# Substitutions in an antibody against a VOC domain-containing protein

Our target is a VOC domain-containing protein: MTVELFAGVPVSDLPRALDWYGRLFGAEPSFLPNDVEAVWEVAEHRHVYVELKPEDAGHSMVTLFVDDLDERVAAITDRGLEPALRETYDNGVRKVTYRDPDGNEVGLGGGPVAA

Our starting antibody Fv, numbered sequentially along each chain, is: VH: EVQLVESGAEVKKPGSSVKVSCKASGDTFKKGIVSWVRQAPGQGLEWMGGIITRLGKTNYAQKFQGRVTITADESTSTAYMELSSLRSEDTAVYYCARHPKYDPKRPLGGFYLDVWGQGTTVTVSS VL: QSALTQPASVSGSLGQSVTISCTGSSSDIGDLFFVSWYQQHPGKAPNLMIYDTDRASGVSNRFSGSKSGNTASLTISGLQAEDEADYYCSSYQRYNIIVFGGGTKLTVL

Here is the predicted structure of the unmutated complex.
């Protein structure tokens, strides 16, 4: 294995971000490498992490393309988060966007609803 | 340079509790992660748990879950470990140690314990 | 596996080299997580020697760390009498769990 992906999301309040991203991903962080970062392994070799960095908070966009979009969105709603936006593009691809308390965006993309 | 100074030796009866302190001396205790590690006579090192001081977030080894409580007081640069329901097999030297607060060359790297306290001997006997 | 395995003891003569192994699972030792090594003389607190493959400040270049697969190794060259001590490996695991190996007693003959 030669590449690990770590997508960084700057936040202004780490305890608040731990709660919000815990609800988004439905899990505790996979690990916390120090007192300013927390990491979720969202798939093998693919990680999303938050970093306490107030000067850059709110400016990131991360999108995960999944094959179980409806199930994930329902589970996230059960954990207390609502999408900021739902979209269907011309090619039928769907995207659900969540916005964290700092304004960072995390999208979940999926294929068209089956006919 | 940070030094960790632990509280003095303790003699306790079975069923009681002990609370060991760990204070940074000589400068401000840098925010980071403090671990507690014990060593029974003639035995190896055993990690008990740790605390991320900024967050108050603790993690404990499964063996000690329910008996150990780790806290930190940033105003006094002191961490504490309390072990309850003491048994004779809890007789050991208890060390505090810290992980460096932040290493920009290893932002997602692992943990290592670079500064250790001198150890606190806790003896549990009737 | 959540345990790190070290030999109980190793020995070597003055001036020789010895290697102490530390074997775990890929989640204990691997690209993302690394092993640290500690030396402990009798009656003293442990002292950090190696983190991953880097020497701690003030540690002699006779000490080196390496890793391959699920095994980390501490090599001590040019053995001296003061190297006689217990040596522990440690790794960080997921969910902020730290594990120590059982320790290796080094005897200098």
């Amino acid at each position: 294995m030669t590449v690990e992906l770590f997508a960084g999301v700057p936040v202004s309040d780490l305890p608040r971000a731990l709660d919000w991203y815990g609800r988004l991903f439905g899990a505790e962080p996979s690990f916390l490498p120090n007192d300013v970062e927390a990491v979720w392994e969202v798939a093998e070799h693919r990680h999303v992490y938050v970093e306490l960095k107030p000067e850059d908070a709110g400016h990131s966009m991360v999108t995960l393309f999944v094959d179980d979009l409806d199930e994930r969105v329902a589970a996230i709603t059960d954990r207390g988060l609502e999408p900021a936006l739902r979209e269907t593009y011309d090619n039928g691809v769907r995207k659900v966007t969540y916005r964290d308390p700092d304004g960072n965006e995390v999208g979940l993309g999926g294929g068209p609803v089956a006919a | 340079e940070v030094q960790l100074v632990e509280s003095g030796a303790e003699v306790k009866k079975p069923g009681s509790s002990v609370k060991v302190s760990c204070k940074a001396s000589g400068d401000t205790f840098k925010k980071g992660i403090v671990s507690w590690v014990r060593q029974a006579p003639g035995q190896g090192l055993e990690w008990m748990g740790g605390i991320i001081t900024r967050l108050g977030k603790t993690n404990y080894a499964q063996k000690f879950q329910g008996r150990v409580t780790i806290t930190a007081d940033e105003s006094t640069s002191t961490a504490y470990m309390e072990l309850s329901s003491l048994r004779s097999e809890d007789t050991a030297v208890y060390y505090c140690a810290r992980h460096p607060k932040y290493d920009p060359k290893r932002p997602l790297g692992g943990f290592y314990l670079d500064v250790w306290g001198q150890g606190t001997t806790v003896t549990v006997s009737s | 596996q959540s345990a790190l395995t070290q030999p109980a003891s190793v020995s070597g003569s003055l001036g020789q080299s010895v290697t102490i192994s530390c074997t775990g699972s890929s989640s204990d030792i691997g690209d993302l997580f690394f092993v640290s090594w500690y030396q402990q003389h009798p009656g003293k607190a442990p002292n950090l020697m190696i983190y991953d493959t880097d020497r701690a400040s003030g540690v002699s270049n006779r000490f080196s760390g390496s890793k391959s697969g699920n095994t980390a190794s501490l090599t001590i060259s040019g053995l001296q009498a003061e190297d006689e001590a217990d040596y522990y490996c440690s790794s960080y695991q997921r969910y902020n769990i730290i594990v120590f190996g059982g320790g290796t007693k080094l005897t200098v003959l």

Every structure and binding outcome here is a prediction, not a measurement.

## 1. Heavy K57W and light R94H

We begin with heavy K57W and light R94H, which together are predicted to diminish binding. In the starting design, our template, heavy Lys57 and light Arg94 form salt bridges with target Glu28 and Glu41, respectively. The variant cannot be placed reliably on the target, perhaps because neither replacement offers a dependable positive charge.

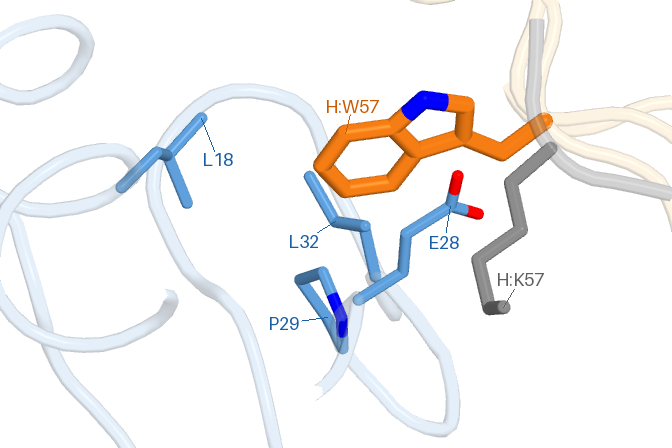
Heavy K57W near target Glu28 and Leu32, with the old binder overlaid on the new pose, the old side chain gray, the new one orange and target residues blue. In every panel, a dashed line is a polar contact in that particular model; the text counts only contacts that most of the models share.

## 2. Heavy I52N and light Y95L

Heavy I52N with light Y95L underperforms in silico. Heavy Ile52 rests against target Leu32 and Asp35, while light Tyr95 makes a backbone-to-backbone hydrogen bond with target Ser30. Polar asparagine may suit that leucine poorly, but the new binding geometry is uncertain, and we cannot separate the substitutions.

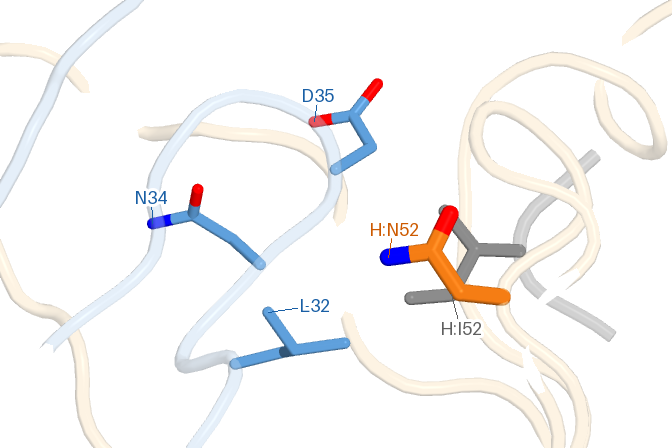
Heavy I52N beside target Leu32, Asn34 and Asp35.

## 3. Heavy L108I

On its own, heavy L108I is predicted to be harmful. The leucine lies against target Phe6, and with isoleucine no dependable complex emerges. Both are equally large and hydrophobic, so we might suspect shape: isoleucine branches closer to the backbone.

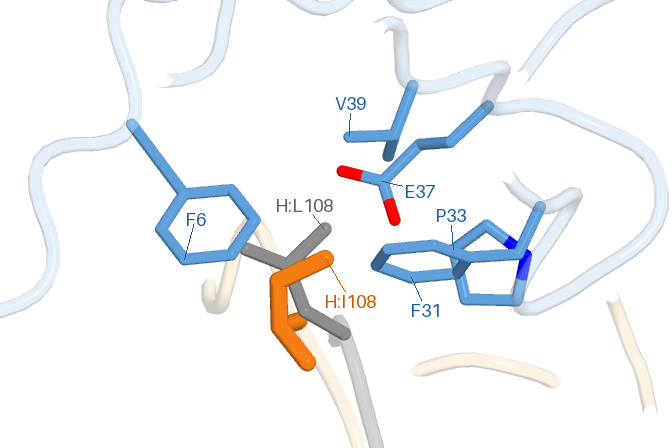
Heavy L108I near target Phe6, Glu37 and Val39.

## 4. Heavy L55I

The same exchange elsewhere, heavy L55I, is predicted to be tolerated, with essentially no change. Leucine touches Leu14 and Pro15 on a target helix, whereas isoleucine reaches only Pro15. New contacts from heavy Arg54 and Tyr102 may compensate. The template keeps its leucine.

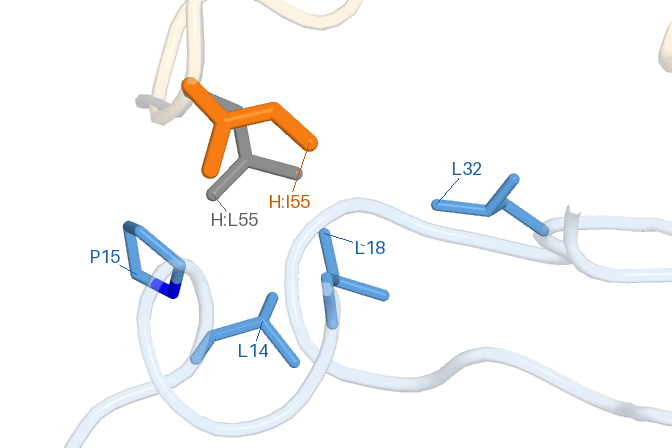
Heavy L55I beside target Leu14, Pro15 and Leu18.

## 5. Heavy Y102N and light F33L

With heavy Y102N and light F33L, predicted affinity decreases. Heavy Tyr102 only grazes target Asn34 and Val36, and light Phe33 leans on target Phe31. Losing the rings may cost contact surface, though the variant's placement is too uncertain to tell.

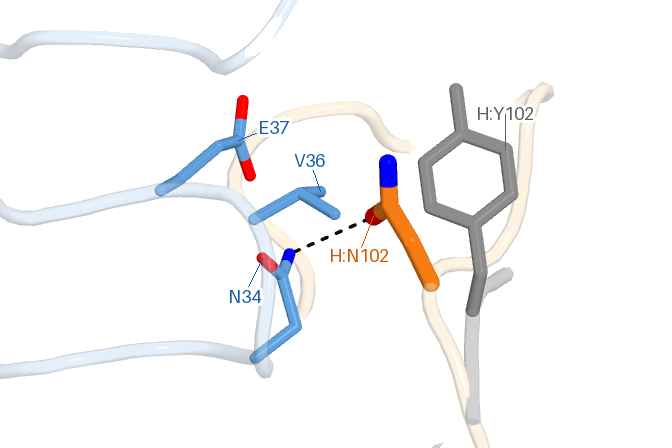
Heavy Y102N near target Asn34, Val36 and Glu37.

## 6. Light Y92L

Now take light Y92L, which is predicted to boost binding greatly. Tyrosine and leucine both contact target Phe31, so look across to the heavy chain. There, Tyr102 gains packing against target Asn34 and a hydrogen bond to target Glu51, while Leu108 gains a backbone hydrogen bond to target Glu37. The smaller side chain may let the whole antibody settle more snugly. This variant becomes the template.

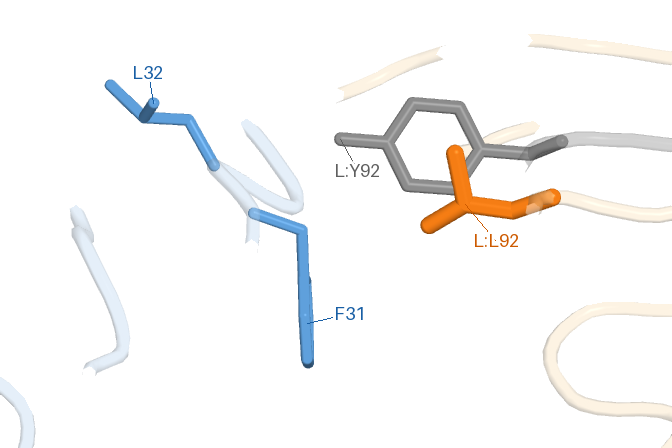
Light Y92L beside target Phe31 and Leu32.

## 7. Heavy K30S and light F34Y

Combining heavy K30S with light F34Y is predicted to be advantageous. Heavy Lys30 merely brushes target Asp35, and serine makes no lasting contact. Light Tyr34 keeps the phenylalanine's contact with target Phe31 and adds target Pro33. Aromatic rings sit well against proline, which may explain the gain, although neither substitution is tested alone. We carry both forward.

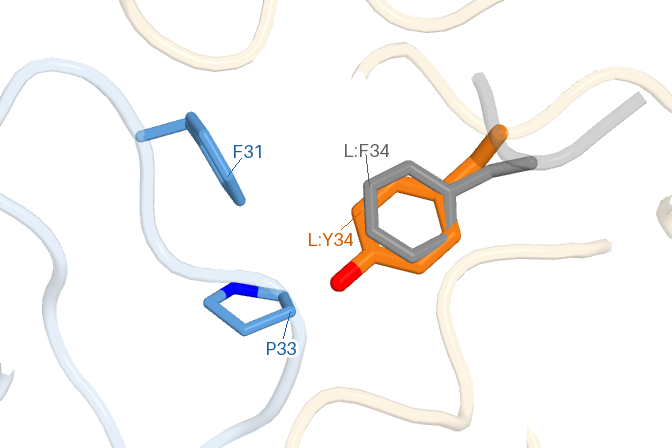
Light F34Y beside target Phe31 and Pro33.

## 8. Light L92F and Y95H

Light L92F plus light Y95H underperforms the new template in silico. Locally, little changes: light Phe92 still meets target Phe31, and light His95 keeps the backbone bond to target Ser30. But heavy Leu108 and Gly109 lose their backbone hydrogen bonds to target Glu37 and Asn34. That fits the idea that a ring at light position 92 hinders the heavy chain's seating, though histidine may contribute.

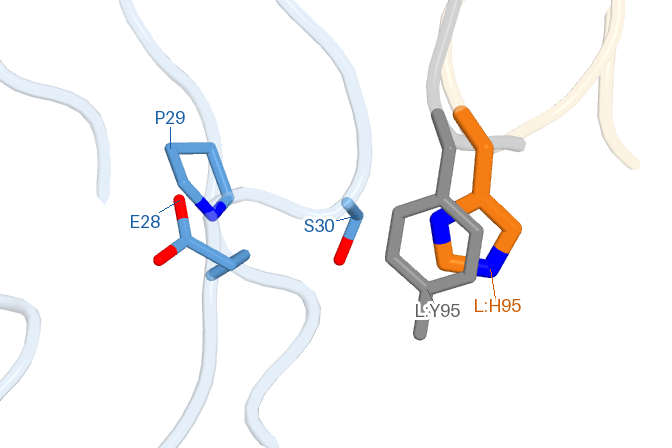
Light Y95H near target Glu28, Pro29 and Ser30.

## 9. Heavy G32Y and Y102W

Heavy G32Y and heavy Y102W together are predicted to be severely damaging. In the template, heavy Gly32 hydrogen-bonds through its backbone to target Asp35. Heavy Tyr102 lies along target Asn34, Val36 and Glu37 and hydrogen-bonds to target Glu51. The variant yields no trustworthy arrangement; plausibly, the added bulk crowds this loop, and the tyrosine hydroxyl is missed.

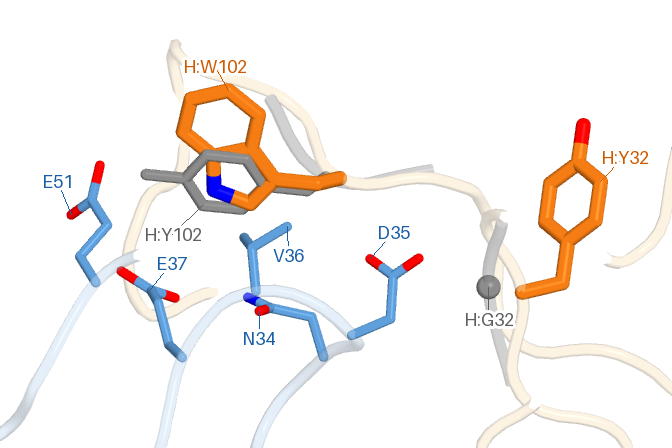
Heavy Y102W and G32Y around target Asn34, Asp35 and Glu51.

## 10. Heavy L108F and light L32F

Next come heavy L108F and light L32F, and predicted affinity decreases sharply. Heavy Phe108 keeps target Phe6 and Tyr49 and adds Pro33 and Val39. Light Phe32 presses against target Phe6 and Phe31, where leucine made only glancing contact with the target. Yet the backbone hydrogen bonds from heavy positions 108 and 109 disappear. Extra hydrophobic contact apparently cannot make up for a disturbed fit.

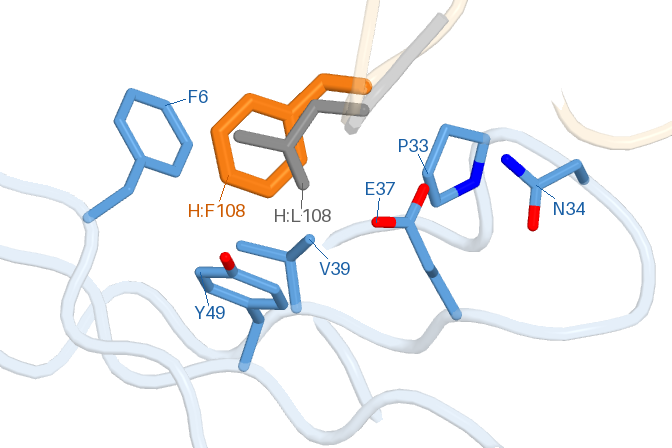
Heavy L108F among target Phe6, Pro33, Val39 and Tyr49.

## 11. Light R94K

Light R94K is predicted to diminish binding substantially. Lysine preserves the salt bridge with target Glu41 but loses arginine's hydrogen bond to target Ser30. Farther away, heavy Gly32, Ile33 and Leu55 also lose contacts. Charge alone seems insufficient, and arginine's longer reach and broad guanidinium group may help orient the antibody.

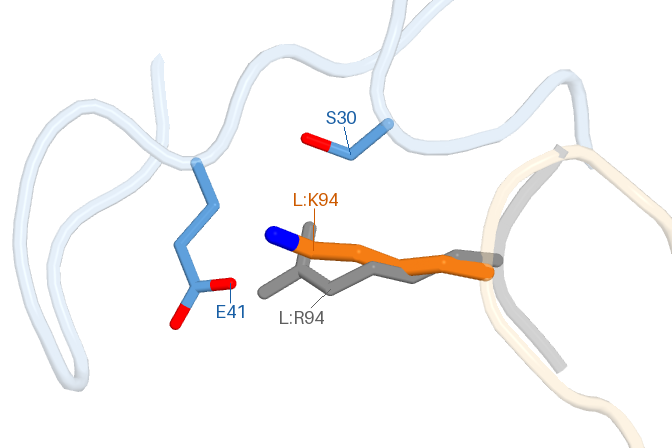
Light R94K with target Ser30 and Glu41.

## 12. Heavy I33L and light N96F

The variant with heavy I33L and light N96F underperforms badly in silico. Heavy Leu33 gives up isoleucine's contact with target Asn34. Light Phe96 still touches target Leu32 but lacks the amide that hydrogen-bonded to that residue's backbone. Despite new contacts elsewhere, heavy Tyr102 also loses its bond to target Glu51. Either substitution could be responsible.

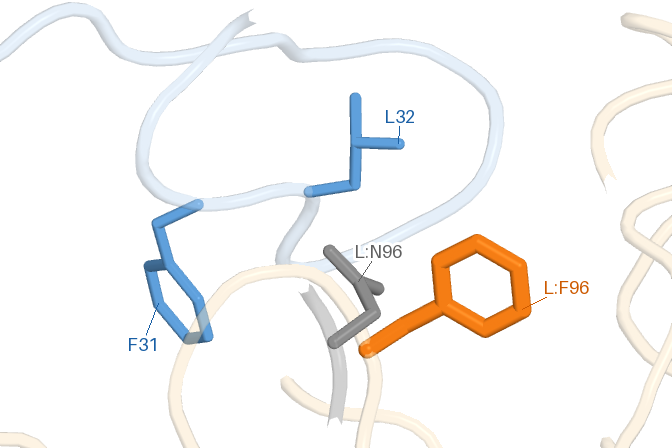
Light N96F beside target Phe31 and Leu32.

## 13. Heavy T53I and G56D

Heavy T53I with heavy G56D is predicted to be helpful. Neither position touches the target consistently, before or after, so the contacts leave this unexplained. An effect on the loop bearing heavy Ile52, Arg54 and Leu55 is one possibility. Both substitutions enter the template.

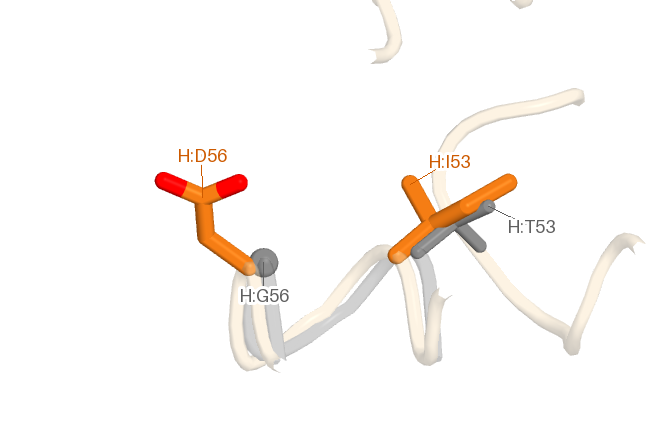
Heavy T53I and G56D, with no target residue near enough to draw.

## 14. Heavy L55M and light R94Q

Pairing heavy L55M with light R94Q is predicted to be very harmful. Heavy Met55 keeps target Leu14 and Leu18 but trades Pro15 for Leu32 and Asp35. Light Gln94 reduces the salt bridge with target Glu41 to a hydrogen bond. This again suggests that arginine matters, though methionine may share the blame.

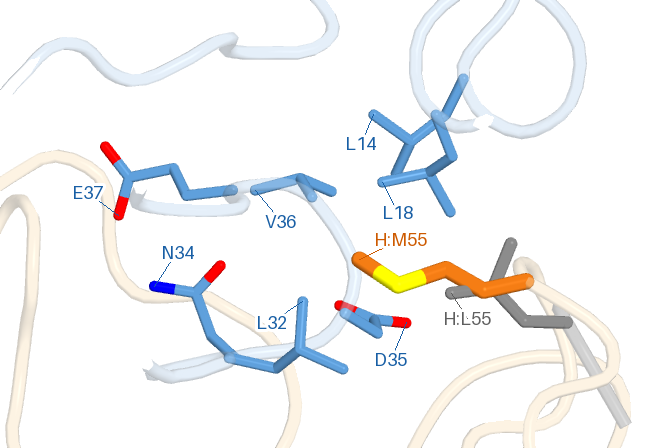
Heavy L55M among target Leu14, Leu18, Leu32 and Asp35.

## What this target wants

Our best design carries heavy K30S, T53I and G56D with light F34Y and Y92L. It far outperforms the start in silico, with moderate confidence in its modelled interface.

Its sequence is: VH: EVQLVESGAEVKKPGSSVKVSCKASGDTFSKGIVSWVRQAPGQGLEWMGGIIIRLDKTNYAQKFQGRVTITADESTSTAYMELSSLRSEDTAVYYCARHPKYDPKRPLGGFYLDVWGQGTTVTVSS VL: QSALTQPASVSGSLGQSVTISCTGSSSDIGDLFYVSWYQQHPGKAPNLMIYDTDRASGVSNRFSGSKSGNTASLTISGLQAEDEADYYCSSLQRYNIIVFGGGTKLTVL

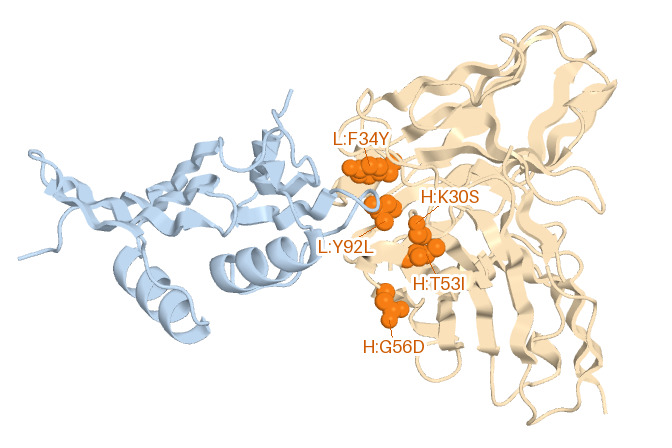
The final complex, with the target pale blue, the binder pale orange and side chains that differ from the start as orange spheres.

So what do the predictions favor? They favor a close fit along the target from Ser30 to Glu37. Around target Phe31 and Pro33, that means leucine rather than a ring at light 92, probably helped by tyrosine at light 34. Hydrogen bonds along this stretch come from light Asn96 and the backbones of light Tyr95 and heavy Gly32, Leu108 and Gly109.

The target's acidic residues are met by light Arg94 at Glu41, heavy Arg54 at Asp35 and heavy Tyr102 at Glu51. Aliphatic side chains complete the preferred fit: isoleucine at heavy 33 and 52, leucine or isoleucine at heavy 55, and specifically leucine at heavy 108.

The predictions argue against replacing light Arg94, even with lysine. More tentatively, since the evidence comes from paired substitutions, they discourage extra bulk at heavy 32, 102 and 108, and trading hydrogen bonds for hydrophobic contact.